Our target is a TPM domain-containing protein from Flavobacteriaceae, possibly just one domain of it. The site we are looking at is mostly helical and rich in lysines, and our binder is a nanobody of 112 residues.

Here is the target: MKTDKIILGFLLLFLVSLENFSQNDSIKKQIIEIINFKNKNFPFPIGYVNDYEQIFTKEQNEKLEKLISDYEKSTTNEIAIVTISSIEPYDNINDFATDLSNDWGVGKSKKDNGLVIIISKNLRLIRISTGNNTEKILTDEICKKIIDNTMIPEFRKGEFYTGIKKGLNKLISKWK

And here is the starting nanobody: EVQLVESGGGLVQAGGSLRLSCVASGIDLQFAEIAWYRQPPGNERDWVATIFSEDIEYADSVKGRFTVSRDNAKNTLYLQMNSLEPEDTATYYCWDDDNEIWGQGTLVTVSS

Here is the predicted structure of the unmutated complex.
Amino acid sequence: MKTDKIILGFLLLFLVSLENFSQNDSIKKQIIEIINFKNKNFPFPIGYVNDYEQIFTKEQNEKLEKLISDYEKSTTNEIAIVTISSIEPYDNINDFATDLSNDWGVGKSKKDNGLVIIISKNLRLIRISTGNNTEKILTDEICKKIIDNTMIPEFRKGEFYTGIKKGLNKLISKWK
Amino acid sequence: EVQLVESGGGLVQAGGSLRLSCVASGIDLQFAEIAWYRQPPGNERDWVATIFSEDIEYADSVKGRFTVSRDNAKNTLYLQMNSLEPEDTATYYCWDDDNEIWGQGTLVTVSS
Repeated sequence: MKTDKIILGFLLLFLVSLENFSQNDSIKKQIIEIINFKNKNFPFPIGYVNDYEQIFTKEQNEKLEKLISDYEKSTTNEIAIVTISSIEPYDNINDFATDLSNDWGVGKSKKDNGLVIIISKNLRLIRISTGNNTEKILTDEICKKIIDNTMIPEFRKGEFYTGIKKGLNKLISKWK
Repeated sequence: EVQLVESGGGLVQAGGSLRLSCVASGIDLQFAEIAWYRQPPGNERDWVATIFSEDIEYADSVKGRFTVSRDNAKNTLYLQMNSLEPEDTATYYCWDDDNEIWGQGTLVTVSS
């Protein structure tokens, strides 16, 4: 049995103690990133939208959370969004996205119907990672077209919320 | 099969109000991006409003007068039109961009 669970338990107790110190979400995110940098751990999931680069306003985050939550309730299909400033120690976003998706268990439900959108504004990278059953419907070709034709044009204008929103619309429309 | 059916058009005096409906089948409006367009007599179709999820956008010409809403249980989109002007006279359509589907349209005539 690995000692990582014991170390994680102590780190979680430390984070709980910091709740009394907690001044804002930025401090909590910095602490989480430090932990992940140190031991190649991925960030903890904090919801459907995991905006560690803080590229969404609070209102935009809530709208995306509601859309994704309602979609899961209606379809059982699970979507996560991750924004992150670094993929270290990984050399490429494809391996990072695959391992993150596996670590979080997105698409490990008995239906394998998960999808993760990973964005780095800092690194100018985007990847959509799909579970095995999702991939049969939302193929690599479909996802690449949505990224290239719908999402990236908005990102180039600095419109990250609009790009994600339009990307989600296209993914949901083809997820049949 | 995706289908959009508009209704609620008619004759109304300037300053009046009217509510249009767009009933959808074959798609779930809760997760769809749907727009209202209108086509004045002898003119091109003009964008009026778009709804997706919790975001609603309006053309400048209708802001403050028109309101879009959605009833997810009835799978129906509404366009509440207030303070109508003769320039609002048009056939009004629903549009689903993803499936490239228009409704049949409903005529609104605003008399002066």

Numbering runs sequentially along each chain, rather than by an antibody scheme. Every structure and binding effect you will see is a prediction, not a measurement. Each trial mutates the best design so far, which we call the template.

## Trial 1: Glu33Asn/Asp97Glu

We begin with Glu33Asn/Asp97Glu. In the binder's CDR1, Glu33 only grazes target Asn169, while Asp97 in CDR3 forms a salt bridge with target Lys170. Against the target, the variant is predicted to perform better than the starting design, and it becomes our template. Asn33 now rests against Asn169, and Glu97 holds no lasting contact. The closer fit may help, but we cannot divide the credit.

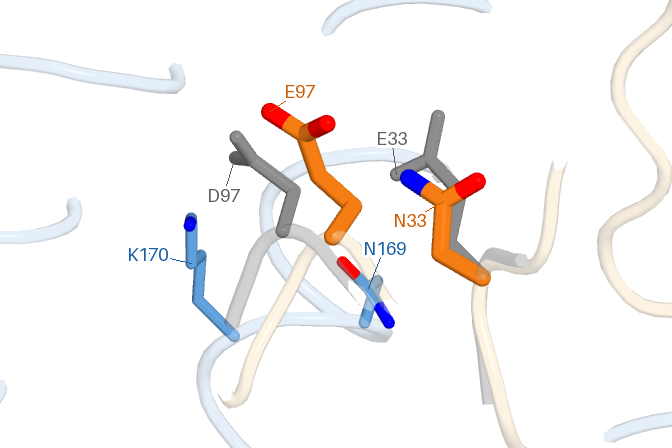
Glu33Asn/Asp97Glu beside target Asn169 and Lys170, with old side chains in gray, new ones in orange and target residues in blue. Only one of the repeated predictions is pictured each time, with dashes for its possible hydrogen bonds; only those that persist from model to model count as bonds in the text.

## Trial 2: Asp98Ala

Next is Asp98Ala, in CDR3. The aspartate hydrogen-bonds to target Asn169, pairs with Lys170 and touches Ser173. If we apply this mutation, predicted binding goes up, so we carry it forward. Ala98 sits against Asn169 and hydrogen-bonds through its backbone to Lys170. Elsewhere, binder Asn33 gains a backbone hydrogen bond to Asn169 and binder Glu57 a salt bridge to Lys165, though a few other contacts disappear. A smaller side chain probably lets the loops settle more snugly.

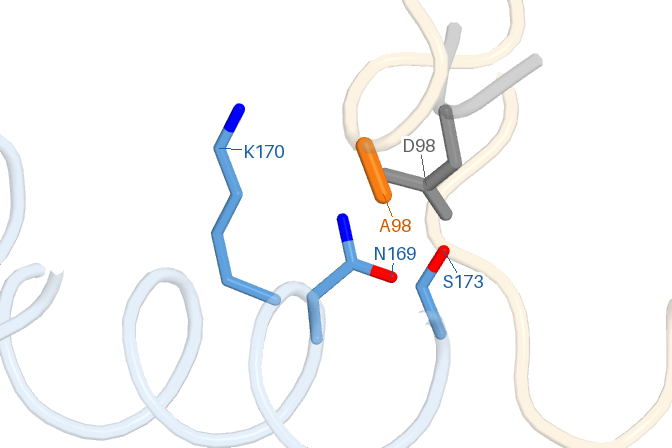
Asp98Ala with target Asn169, Lys170 and Ser173.

## Trial 3: Glu97Asp

Glu97Asp restores the original residue where the glutamate merely brushes target Lys166, Asn169 and Lys170. The variant probably binds about equally in the model, and the template stays. Asp97 also makes only glancing contact, without recovering its salt bridge, which suggests that the acid's length matters little here.

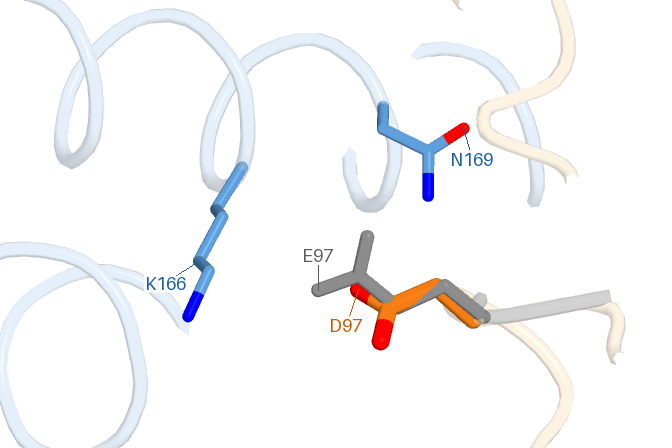
Glu97Asp with target Lys166 and Asn169.

## Trial 4: Glu54Leu/Ala98Trp

Now consider Glu54Leu/Ala98Trp. Glu54 in CDR2 leans on target Lys66, and Ala98 lies against Asn169 with its backbone bonded to Lys170. Introducing the pair sharply lowers predicted affinity, and no reliable binding arrangement emerges. Tryptophan may be too bulky, or removing an acid near a lysine may hurt; this trial cannot separate the two.

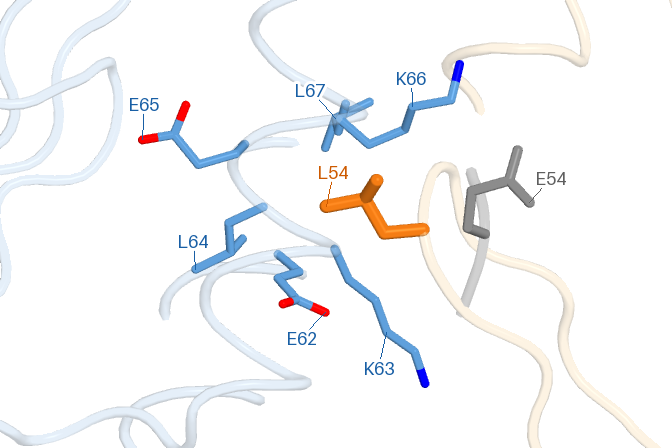
Glu54Leu, with the variant laid onto the template's pose, beside target Glu62 through Leu67.

## Trial 5: Ser53Asp/Asn99Pro

In Ser53Asp/Asn99Pro, we replace a CDR2 serine that touches target Leu67 and a CDR3 asparagine that hydrogen-bonds to Ser173. The computed outcome is a large loss of binding. Asp53 gains a salt bridge to Lys165, but Pro99 makes no steady contact, the nanobody shifts, and Asn33 loses its backbone bond to Asn169. A charge beside leucine or a proline constraining the loop could each be responsible.

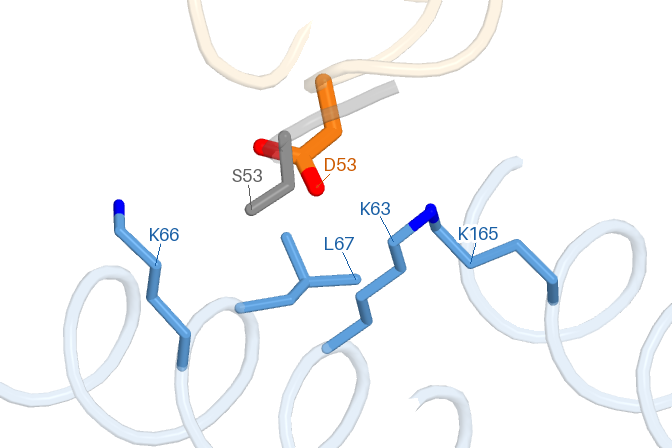
Ser53Asp with target Lys63, Lys66, Leu67 and Lys165.

## Trial 6: Asp55Phe

Asp55Phe changes a well-connected CDR2 residue, which forms salt bridges with target Lys63 and Lys165 and hydrogen-bonds to Tyr161. In terms of predicted binding, this is a big step backward. Phe55 lies against those same residues and Leu64, but makes none of the polar bonds. Presumably a large ring fits too poorly here to make up for them.

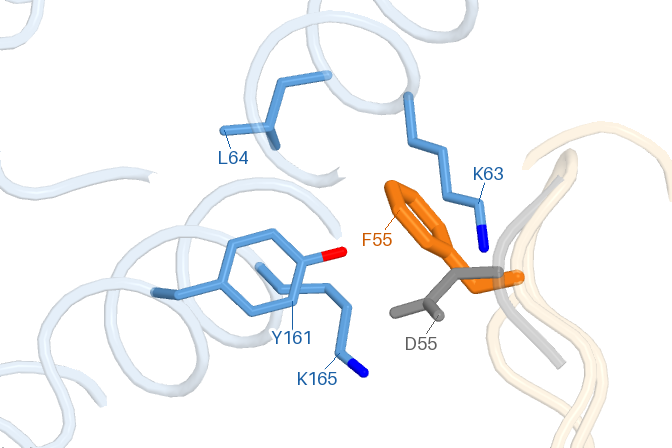
Asp55Phe with target Lys63, Leu64, Tyr161 and Lys165.

## Trial 7: Ser53Ile/Glu97Asp

With Ser53Ile/Glu97Asp, we revisit the serine on target Leu67 and the glutamate at the fringe of the interface. This variant is predicted to perform worse than the template. Ile53 reaches Lys63 and Lys165 as well as Leu67, but the Asn33 backbone bond and the Glu57 salt bridge are lost. Since Glu97Asp alone was neutral, isoleucine is the likely cause, perhaps by crowding its neighbours.

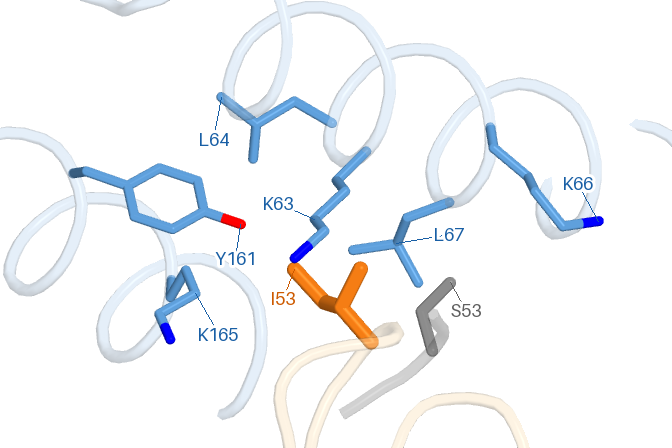
Ser53Ile with target residues including Lys63, Leu67 and Lys165.

## Trial 8: Asp55Gly/Glu97Gln

Asp55Gly/Glu97Gln removes two acids, one bonded to target Lys63, Tyr161 and Lys165, the other skimming Lys166, Asn169 and Lys170. If we make both changes, binding is expected to drop steeply. The model finds no convincing placement for the nanobody. Glycine leaves no side chain to meet the lysines, a plausible explanation, although glutamine may contribute.

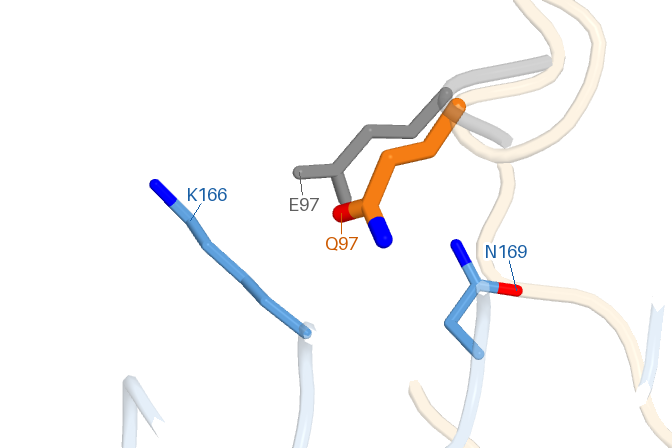
Glu97Gln, with the variant laid onto the template's pose, beside target Lys166 and Asn169.

## Trial 9: Leu29Val/Ala32Ser

We turn to CDR1 for Leu29Val/Ala32Ser. Leu29 has no stable contact with the target, and Ala32 only just reaches Asn169. By prediction, this variant probably binds better, and it becomes the template. Val29 and Ser32 touch the target no more than their predecessors, so their contacts do not explain the gain. An effect on loop shape is possible.

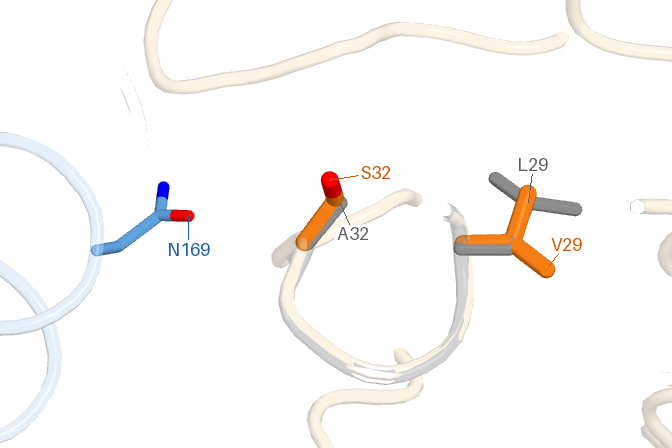
Leu29Val/Ala32Ser with target Asn169.

## Trial 10: Asn33Glu/Glu97Asp

Asn33Glu/Glu97Asp undoes our first pair of mutations. In the current template, both residues hydrogen-bond to target Asn169, Asn33 through its backbone. Introducing the pair keeps predicted affinity about the same, so the template stands. Glu33 retains the backbone bond, and both acids form salt bridges with Lys166. Exposed salt bridges often yield little once the cost of shedding water is paid, which may apply here.

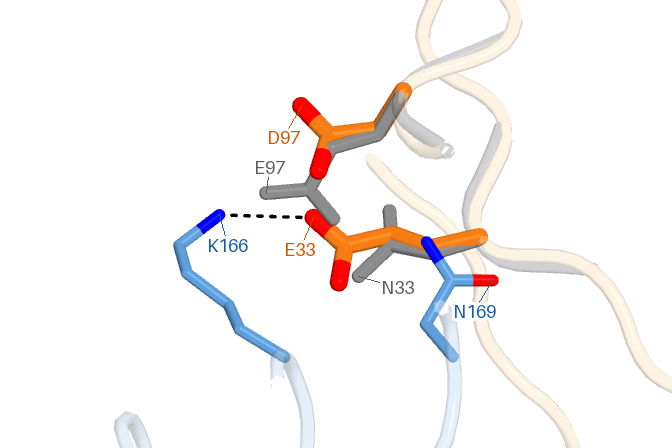
Asn33Glu/Glu97Asp with target Lys166 and Asn169.

## Trial 11: Ala98Asn

Ala98Asn replaces the methyl group lying against target Asn169, at the residue whose backbone bonds to Lys170. The predicted outcome is a large loss of binding. Asn98 hydrogen-bonds to Asn169 and touches Ser173, much as the original aspartate did. The backbone bond to Lys170 goes, and Asn33 loses its hold on Asn169. Since asparagine is neutral, the trouble with both residues seems to be size or polarity rather than charge.

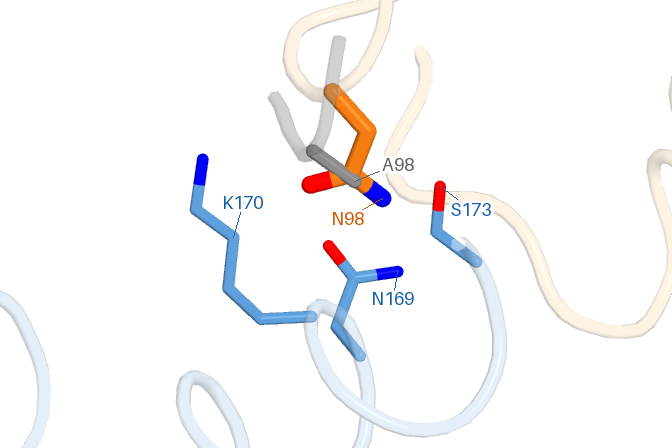
Ala98Asn with target Asn169, Lys170 and Ser173.

## Trial 12: Phe31Tyr/Asp55Thr

Now take Phe31Tyr/Asp55Thr. The CDR1 phenylalanine lies across target Asp70, Tyr71 and Ser74, while Asp55 engages Lys63, Tyr161 and Lys165. For predicted binding, this is a major step backward, with no trustworthy structure of the complex. The added hydroxyl at 31 may be hard to accommodate, or threonine may be a poor substitute at 55; neither is tested alone.

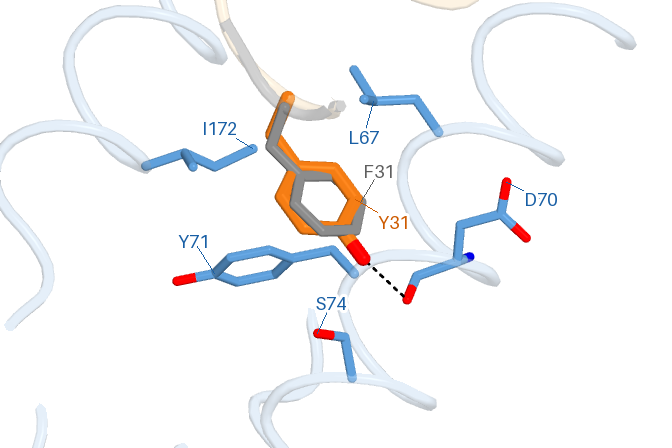
Phe31Tyr with target Leu67, Asp70, Tyr71, Ser74 and Ile172.

## Trial 13: Asp55Ile

Asp55Ile again replaces the aspartate bonded to target Lys63, Tyr161 and Lys165. The variant is predicted to perform on par with the template, which we keep. Ile55 nestles against both lysines, and binder Glu97 picks up contact with Lys166. So the charge appears dispensable. Lysines have long hydrocarbon stems, and a compact aliphatic group may fit against them where phenylalanine's ring does poorly.

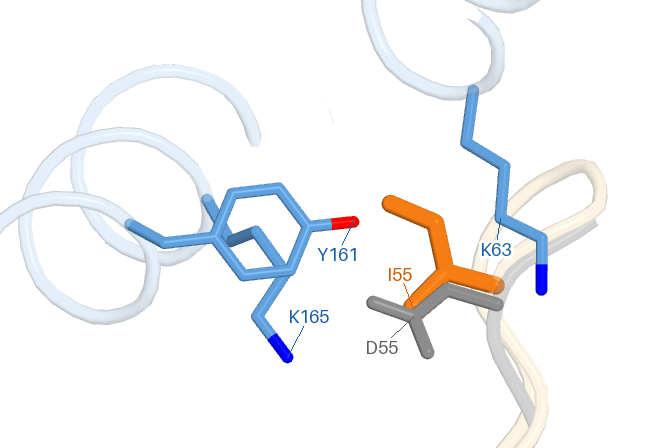
Asp55Ile with target Lys63, Tyr161 and Lys165.

## Trial 14: Asn33Thr/Glu57Tyr

Asn33Thr/Glu57Tyr alters the residue resting on target Asn169 and the CDR2 glutamate paired with Lys165. With both applied, predicted binding goes down. Thr33 keeps the backbone bond to Asn169 and adds another hydrogen bond, while Tyr57 hydrogen-bonds to Lys165 in place of the salt bridge. Binder Phe31 gains contacts, but Asp55 packs less closely against its lysines. A looser grip by CDR2 could explain the loss, though we cannot blame either mutation alone.

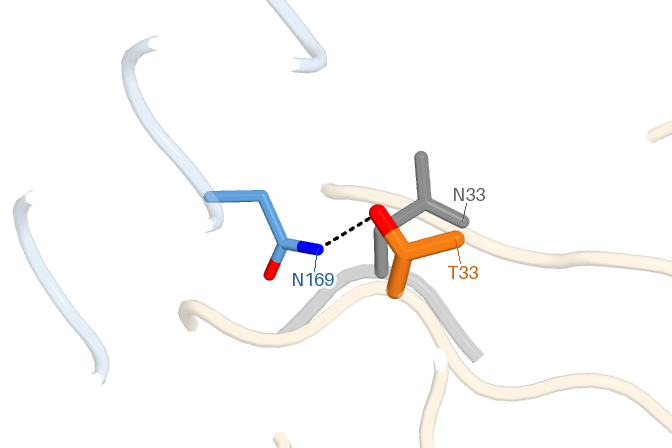
Asn33Thr with target Asn169.

## Trial 15: Asp55Gly/Asn99Asp

Asp55Gly/Asn99Asp removes the side chain between target Lys63 and Lys165 and changes an asparagine that now scarcely reaches Ser173. The variant probably binds far worse, according to a prediction that yields no dependable pose. Both variants carrying Gly55 behave this way, which casts suspicion on glycine without isolating it.

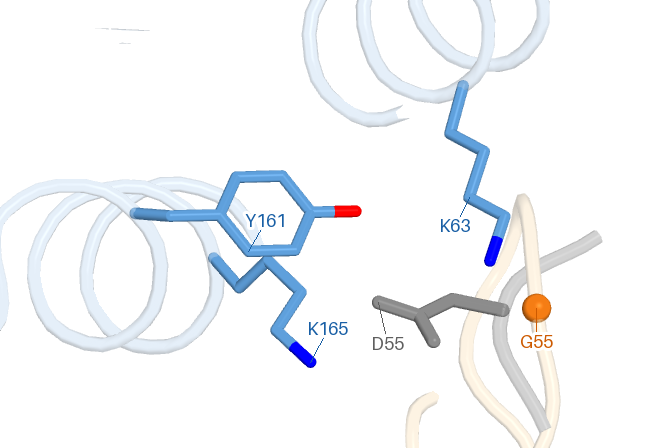
Asp55Gly, with the variant laid onto the template's pose, beside target Lys63, Tyr161 and Lys165.

## What the target wants

Our best design comes from trial 9 and carries Leu29Val/Ala32Ser/Glu33Asn/Asp97Glu/Asp98Ala. It is predicted to bind far better than the starting nanobody, with a confidently modelled interface.

Here is its sequence: EVQLVESGGGLVQAGGSLRLSCVASGIDVQFSNIAWYRQPPGNERDWVATIFSEDIEYADSVKGRFTVSRDNAKNTLYLQMNSLEPEDTATYYCWDEANEIWGQGTLVTVSS

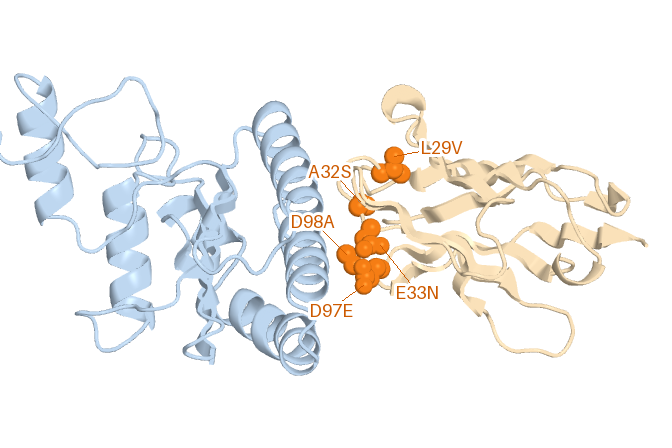
The whole final complex, with the target in pale blue, the binder in pale orange and the side chains that differ from the start as orange spheres.

The predictions favor a close fit around target Asn169 and Lys170, with alanine at binder position 98 and backbone hydrogen bonds from 33 and 98. Position 33 accepts asparagine or glutamate in the pairings tried, and 97 takes either acid. Val29 and Ser32 are favored together, for reasons that remain unclear.

Two binder aromatics supply much of the modelled packing: Phe31 on target Asp70, Tyr71 and Ser74, and the untested Phe52 on Leu67, Lys165 and Asn169. In CDR2, the predictions favor a small serine at 53 and either aspartate or isoleucine at 55, between target Lys63 and Lys165. The best design also keeps Glu54 beside Lys66 and Glu57 paired with Lys165.

The predictions argue against aspartate or asparagine at 98, phenylalanine at 55 and probably isoleucine at 53. Glycine or threonine at 55 and tryptophan at 98 are suspect, though seen only alongside other mutations. Even on this lysine-rich surface, fit appears to matter more than additional salt bridges.